Sequence changes in a minibinder directed at a pufferfish C-type lectin domain

The target is a C-type lectin domain-containing protein from Tetraodontidae, the pufferfishes, and the sequence used may be a single domain of it.

Target sequence: ASLQQEKDQLQASYDSLKFSCPFEGWVYFGGNFYQVSSTKKSWGESRRDCQQKGADLLIINSREEQVFANQFKKYMWIGLTDVATDGVWKWVDGTKVSTSFPSYWSSGEPNGKKSENCADIKNHGTELSWNDESCSISLFWICEKLVQSCKKQ

Starting 80-residue minibinder: MSLFPFSPEAIKEMKKIKKELVKKDKKYREAESVVFIYDFKEGKLKIFPFNPEKDQEELLKYLEKNAGKVAMRVFRKDEN

Folding the sequences together gives this model.
């Protein structure tokens, strides 16, 4: 096979994996599949892991989703970072944290430290559970994959 | 809603139930996976055997119709 044919086949295999619905080992809630890691990685490595599964780090879009995420009772990276512009927090899909819907920062967070550019859920037993943290520390993480993105087209 | 099917305790209990169903019931022994669905409005847990290649389209239709009303976890039959 030509090199171009091999690249086309690898892309098709990647697309098939990326667009499949992940039943086993994932949790369904509210129109999405979720997976909490069993190991710890940096924020960037965690995001890469999600992306290799056709997912991305969790984007919290509702109170129900925030409450659901807290139920895992783990310190988990979520898809929220201000690396691009310090102090401007954006979800991994590029949208800003909305002012029309509450953020779930813990009291005193984000604390404005320049080296704490990634957000995680800390297990405080409270709805306001986001914390800013150095992106380089190793935490559990939670991936999210939309059912719409994994249905056959 | 006090019991949420995603806590470590709930997952451990679901795996225990799965093992018992596989041991006692031919339909579960012959399936690839076991589905657990919690219905938040009815407060009921539904459990059934699942073969992804055969059953996934029906399951996806159910989930789409009941989005926001259910949570689901699927285990492989032999998952410890």
């Amino acid at each position: 096979a030509s090199l171009q044919q091999e690249k086309d086949q690898l892309q098709a295999s990647y697309d098939s994996l990326k667009f499949s619905c992940p039943f086993e080992g994932w949790v369904y809630f509210g129109g999405n599949f979720y997976q909490v890691s069993s190991t710890k990685k940096s924020w960037g490595e965690s995001r890469r892991d999600c992306q290799q599964k056709g997912a991305d780090l969790l984007i919290i879009n509702s109170r129900e989703e925030q409450v659901f995420a807290n139920q895992f009772k783990k310190y988990m990276w979520i898809g929220l970072t201000d690396v691009a512009t310090d102090g401007v927090w954006k979800w991994v899909d590029g949208t800003k944290v909305s002012t029309s819907f509450p953020s779930y920062w813990s009291s005193g967070e984000p604390n404005g430290k320049k080296s704490e550019n990634c957000a995680d859920i800390k297990n405080h037993g409270t709805e306001l559970s986001w914390n800013d943290e150095s992106c380089s520390i190793s935490l559990f993480w939670i991936c999210e994959k939309l059912v719409q993105s994994c249905k056959k087209q | 809603m006090s019991l949420f099917p995603f806590s470590p305790e709930a997952i451990k209990e679901m795996k225990k139930i799965k093992k018992e169903l596989v041991k006692k019931d031919k339909k579960y022994r012959e399936a690839e996976s076991v589905v657990f669905i919690y219905d938040f409005k009815e407060g009921k847990l539904k459990i059934f055997p699942f073969n992804p290649e055969k059953d996934q389209e029906e399951l996806l239709k159910y989930l789409e119709k009941n989005a926001g009303k259910v949570a689901m976890r699927v285990f492989r039959k032999d998952e410890n």

The target site comprises loop residues C21, F23 to W26, G30, G31, K151 and K152, strand residues V27 to F29 and F33, and helical residues F68, Q71, F72, V147 and C150. All structures and binding effects described here are inferred by computation, not observed. Each step mutates the binder and is compared with the working design, the best so far.

Step 1 changes S to N at position 7, V to A at 35, F to L at 40 and Q to E at 56. S7 and V35 have no persistent target contact, loop residue F40 rests on target F29, and Q56 in helix 3 meets target F23. The variant ranks better and becomes the working design. L40 and E56 keep the same partners, and N7 grazes target Q71. These similar contacts do not explain the gain.

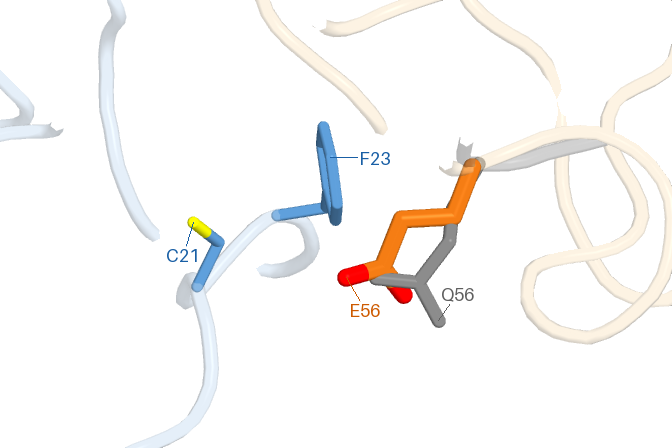
Q to E at binder position 56 beside target C21 and F23, with the old side chain gray, the new one orange and target residues blue. These views use one predicted model apiece and draw its polar contacts as dashes; the description keeps to bonds found in a majority of the models.

Step 2 changes F to I at position 4, a loop site against target Q71, and E to M at 56, against target F23. The pair is computed to be strongly unfavorable. M56 adds target L17, K18 and C21, but I4 loses Q71. Losing the flat ring may outweigh the added contacts, although neither mutation is tested alone.

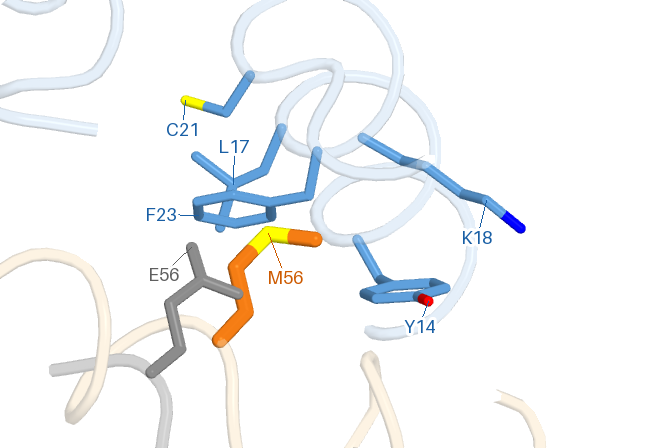
E to M at binder position 56, with target Y14, L17, K18, C21 and F23.

Step 3 changes A to P at position 67, a loop residue that brushes target Y28. The result is a poorer predicted binder. P67 lightly contacts target Y28, G30 and G31, while binder L63 loses its backbone hydrogen bond to Y28. Proline's restricted backbone may disturb the end of helix 3.

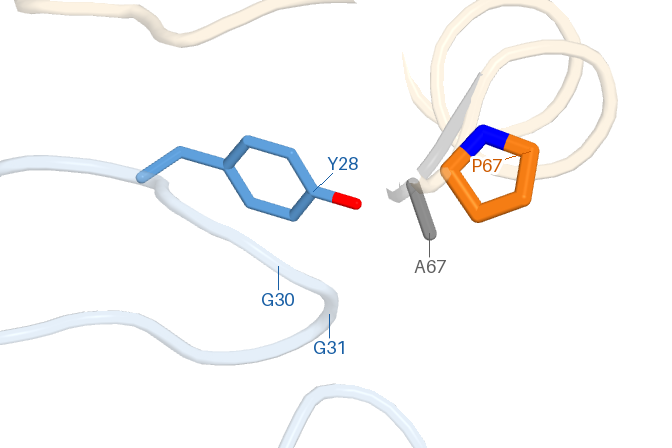
A to P at binder position 67, with target Y28, G30 and G31.

Step 4 changes F to Y at position 4, where the ring lies against target Q71. The ranking is essentially unchanged, and F4 stays. Y4 keeps the contact, suggesting that either aromatic ring serves and the hydroxyl adds little.

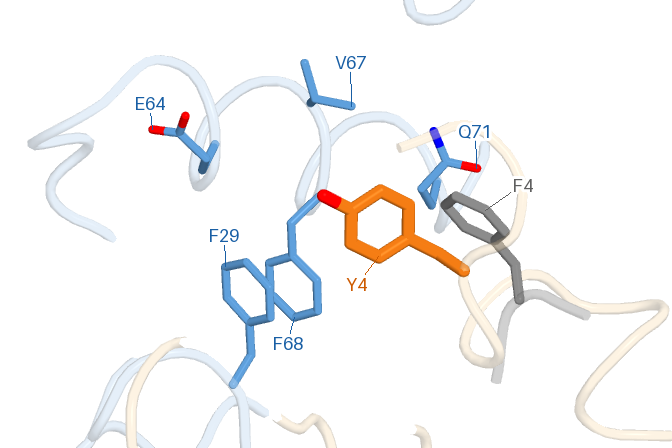
F to Y at binder position 4, with target F29, E64, V67, F68 and Q71.

Step 5 changes A to I at position 71 in strand 3, where alanine just reaches target Y28 and F29. This mutation is predicted to stabilize the complex and is carried forward. I71 extends light contact to target V27 and F68, and binder A67 settles against G30. Isoleucine suits a strand and probably fills more of this hydrophobic patch.

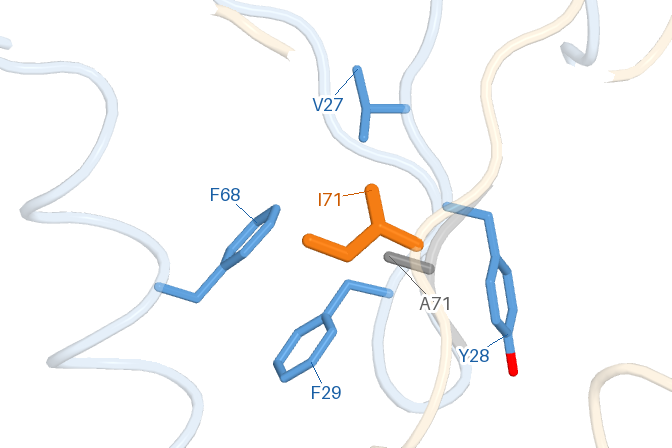
A to I at binder position 71, with target V27, Y28, F29 and F68.

Step 6 changes R to M at position 73, a strand 3 residue skimming target W26 and V27. The variant ranks worse. M73 sits more firmly on V27, binder V74 gains a backbone hydrogen bond to G25, and binder R76 forms a salt bridge with E24. These added contacts leave the decline unexplained.

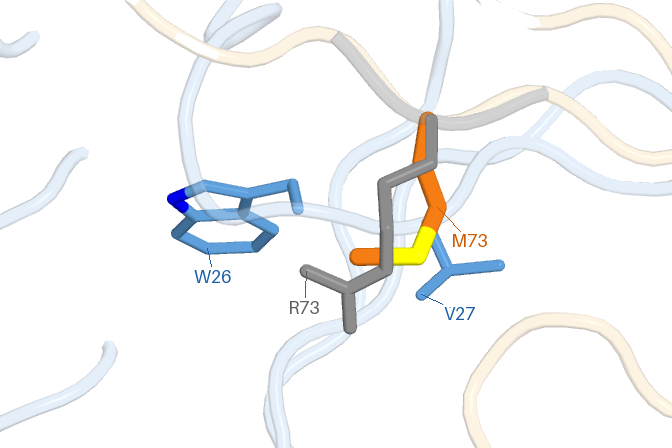
R to M at binder position 73, with target W26 and V27.

Step 7 changes L to V at position 60 in helix 3, where leucine contacts target C21, F23 and K151. The mutation is predicted to destabilize the complex markedly. V60 retains only K151. Valine is probably too short to reach the F23 ring, and it also favors helices less.

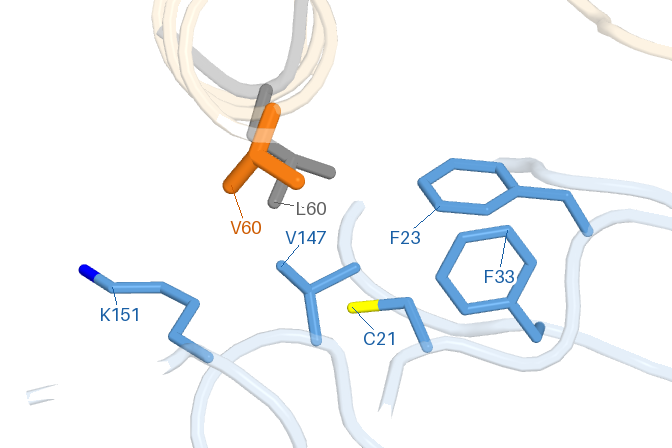
L to V at binder position 60, with target C21, F23, F33, V147 and K151.

Step 8 changes E to K at position 56, next to target F23, and L to Q at 63, which lies against target Y28 and hydrogen-bonds to it through the backbone. The variant ranks far worse. No reliable binding arrangement emerges. A polar group against Y28 could be responsible, as could a positive charge near target K151 and K152.

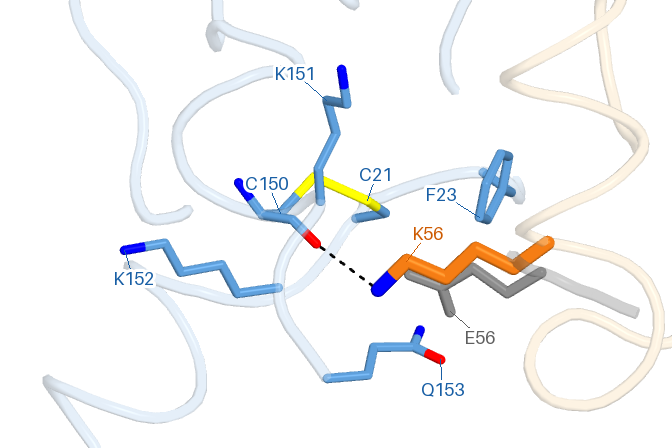
E to K at binder position 56, with target C21, F23, C150, K151, K152 and Q153.

Step 9 changes F to M at position 50, L to V at 59, L to T at 60 and L to F at 63. The first three contact target F23, and L63 contacts target Y28. This combination is a much poorer predicted binder. Its placement on the target is uncertain. Reshaping so much of the hydrophobic surface probably spoils the fit around both rings.

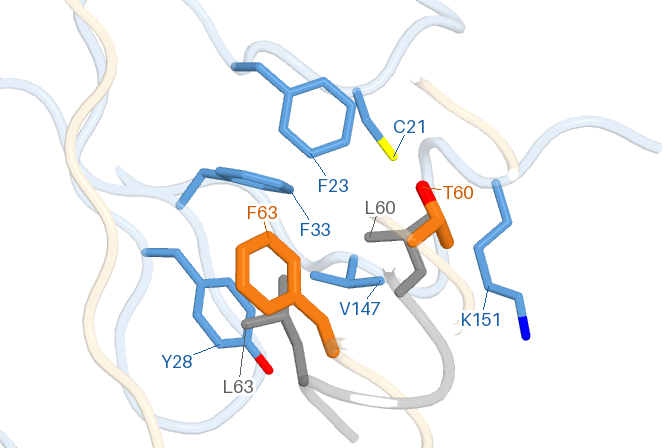
L to T at binder position 60 and L to F at 63, with target C21, F23, Y28, F33, V147 and K151.

Step 10 changes K to E at position 12, a helix 1 site without lasting target contact, and A to K at 67, which adjoins target G30. The pair is computed to be favorable, and both enter the working design. E12 makes no lasting contact and K67 stays at G30, while binder L60 loses target C21 and binder E64 loses its salt bridge to K151. The contacts do not account for the gain, but those two interactions appear dispensable.

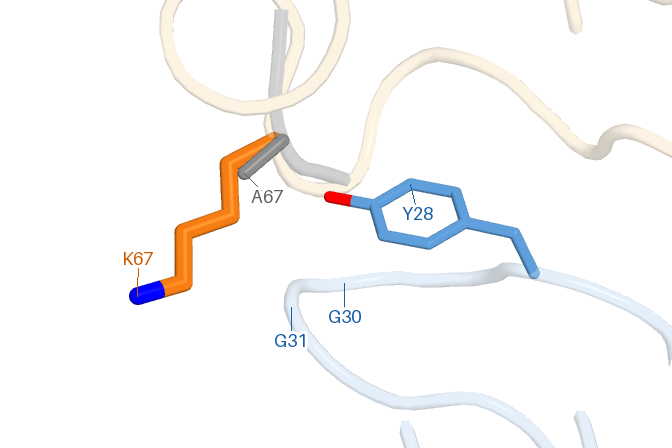
A to K at binder position 67, with target Y28, G30 and G31.

Step 11 changes L to V at position 63, the helix 3 residue against target Y28. The variant ranks worse. V63 keeps both the side-chain contact and the backbone hydrogen bond, and binder E32 now approaches the like-charged target E24. A shorter side chain may cover the tyrosine less well, and charge repulsion could contribute.

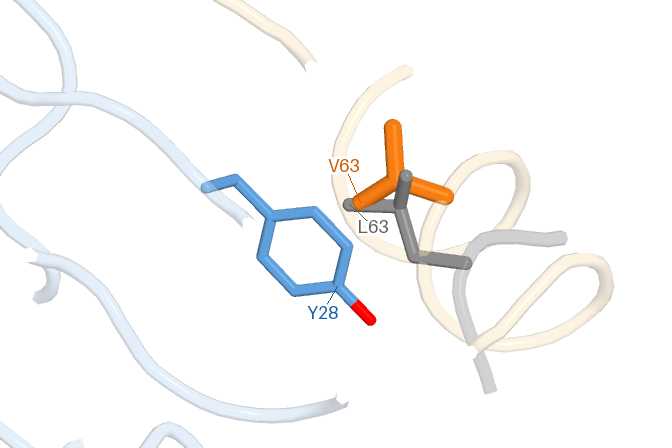
L to V at binder position 63, with target Y28.

Step 12 changes F to M at position 6, S to R at 33, L to E at 60 and I to W at 71. On the target, F6 contacts F68, Q71 and F72, S33 hydrogen-bonds to E24, L60 meets F23 and K151, and I71 meets F68. The set is predicted to destabilize the complex severely. The binder shifts: M6 and W71 reach target V27, but R33 and E60 lose contact, and binder E56 and L59 leave F23. A charge beside F23 is a plausible cause, though the bulky tryptophan could also displace the binder.

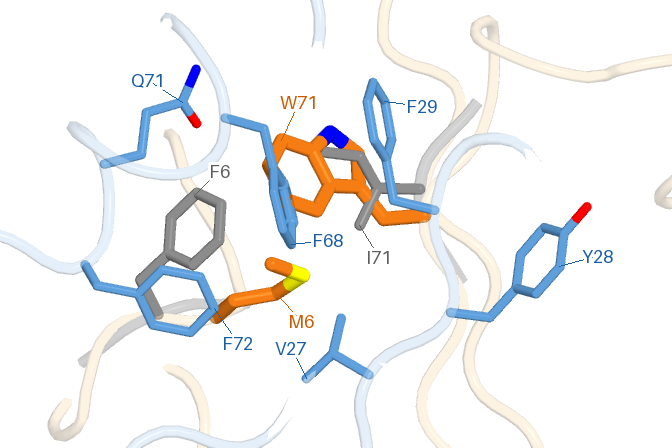
F to M at binder position 6 and I to W at 71, with target V27, Y28, F29, F68, Q71 and F72.

Step 13 changes L to V at position 3, which grazes target Q71, and M to E at 72, which contacts target F23 and Y28 and pairs with the Y28 backbone. The outcome is computed to be highly unfavorable. E72 keeps Y28 and the backbone bond but loses F23, V3 loses Q71, and binder L40 leaves F29. A carboxylate between two aromatic rings is the likelier liability.

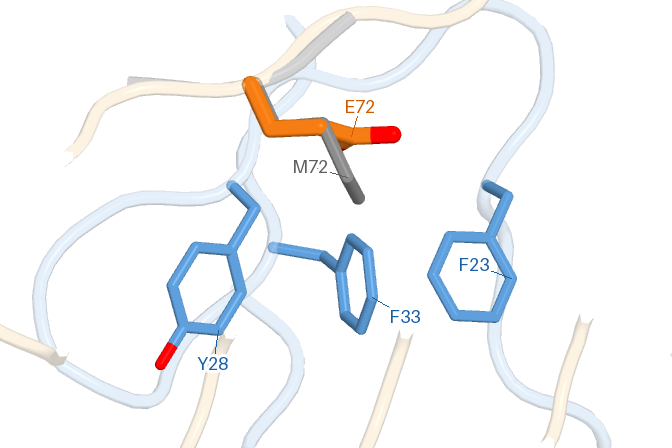
M to E at binder position 72, with target F23, Y28 and F33.

Step 14 changes K to R at position 67, beside target G30, and V to E at 74, a strand 3 residue against target F23 and E24. The variant ranks much worse. The complex cannot be modelled with confidence. Arginine preserves the charge, so suspicion falls on E74, which would crowd a hydrophobic ring and could repel E24.

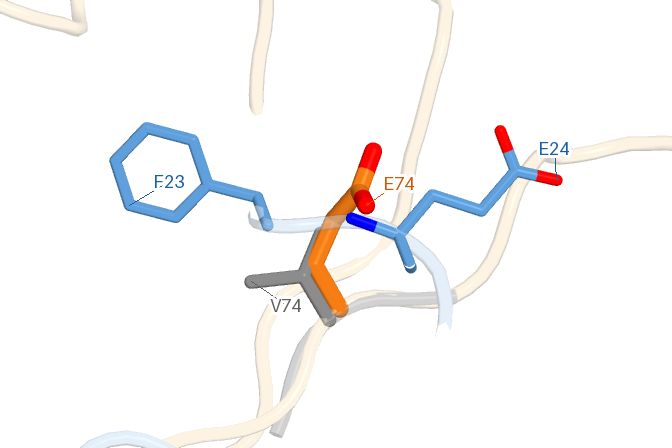
V to E at binder position 74, with target F23 and E24.

Step 15 changes F to L at position 6, the loop residue against target F68, Q71 and F72. The result is a better predicted binder and becomes the working design. L6 keeps all three partners and adds target V27. Branched leucine may fit among these side chains better than a rigid ring.

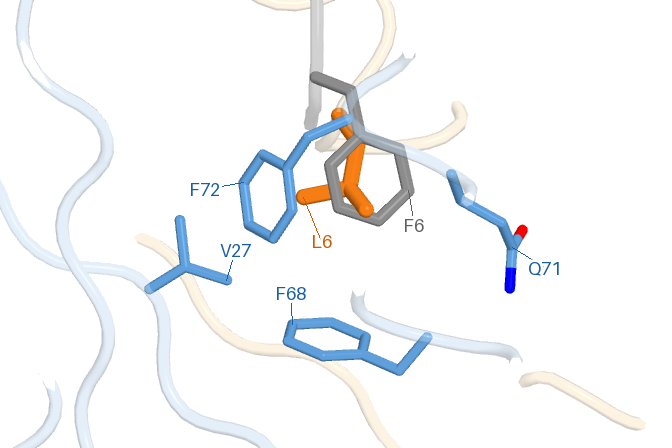
F to L at binder position 6, with target V27, F68, Q71 and F72.

Step 16 changes L to V at position 6, against target V27, F68, Q71 and F72, and L to M at 60, against target F23, V147 and K151. The pair ranks far worse. V6 keeps the same partners, and M60 loses only K151. Such small differences do not explain so large a decline, though both sites may need leucine's shape.

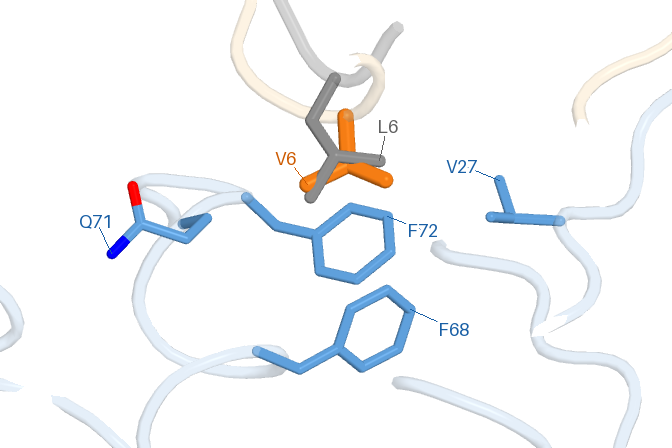
L to V at binder position 6, with target V27, F68, Q71 and F72.

Step 17 changes F to P at position 50 in strand 2, where the ring contacts target F23. This is computed to be very unfavorable. P50 does not engage the target, and binder L60 loses V147. Proline removes an aromatic contact and, lacking a backbone NH, may also disrupt the strand.

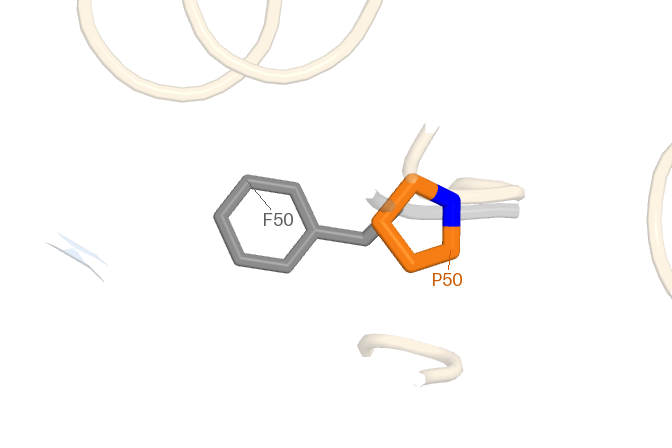
F to P at binder position 50, with the old binder overlaid on the new pose and no target residue near enough to draw.

The best design overall comes from step 15 and carries N7, A35, L40, E56, I71, E12, K67 and L6. It ranks far better than the start, and its interface is predicted with confidence.

Final sequence: MSLFPLNPEAIEEMKKIKKELVKKDKKYREAESVAFIYDLKEGKLKIFPFNPEKDEEELLKYLEKNKGKVIMRVFRKDEN

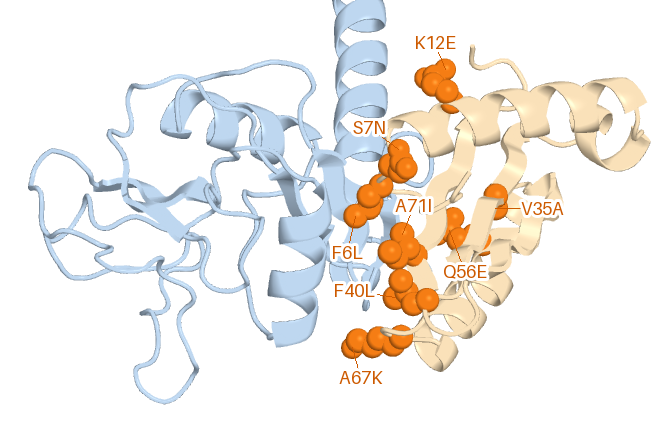
The final complex, with the target pale blue, the binder pale orange and side chains differing from the start as orange spheres.

The predictions favor a largely hydrophobic surround for target F23, formed by binder F50, L59, L60, M72 and V74, with E56 alongside. At target Y28 they favor leucine at binder position 63, with backbone hydrogen bonds from L63 and M72. The patch around target V27, F68 and F72 is best served by leucine at position 6 and isoleucine at 71, while an aromatic ring at position 4 covers Q71. Arginine is preferred to methionine at 73.

The predictions disfavor shortening L60 or L63 to valine and placing proline at 50 or 67. Glutamate at 60, 72 or 74 also looks best avoided, although each was tested only alongside other mutations. Additional contacts alone do not reliably yield a better predicted binder.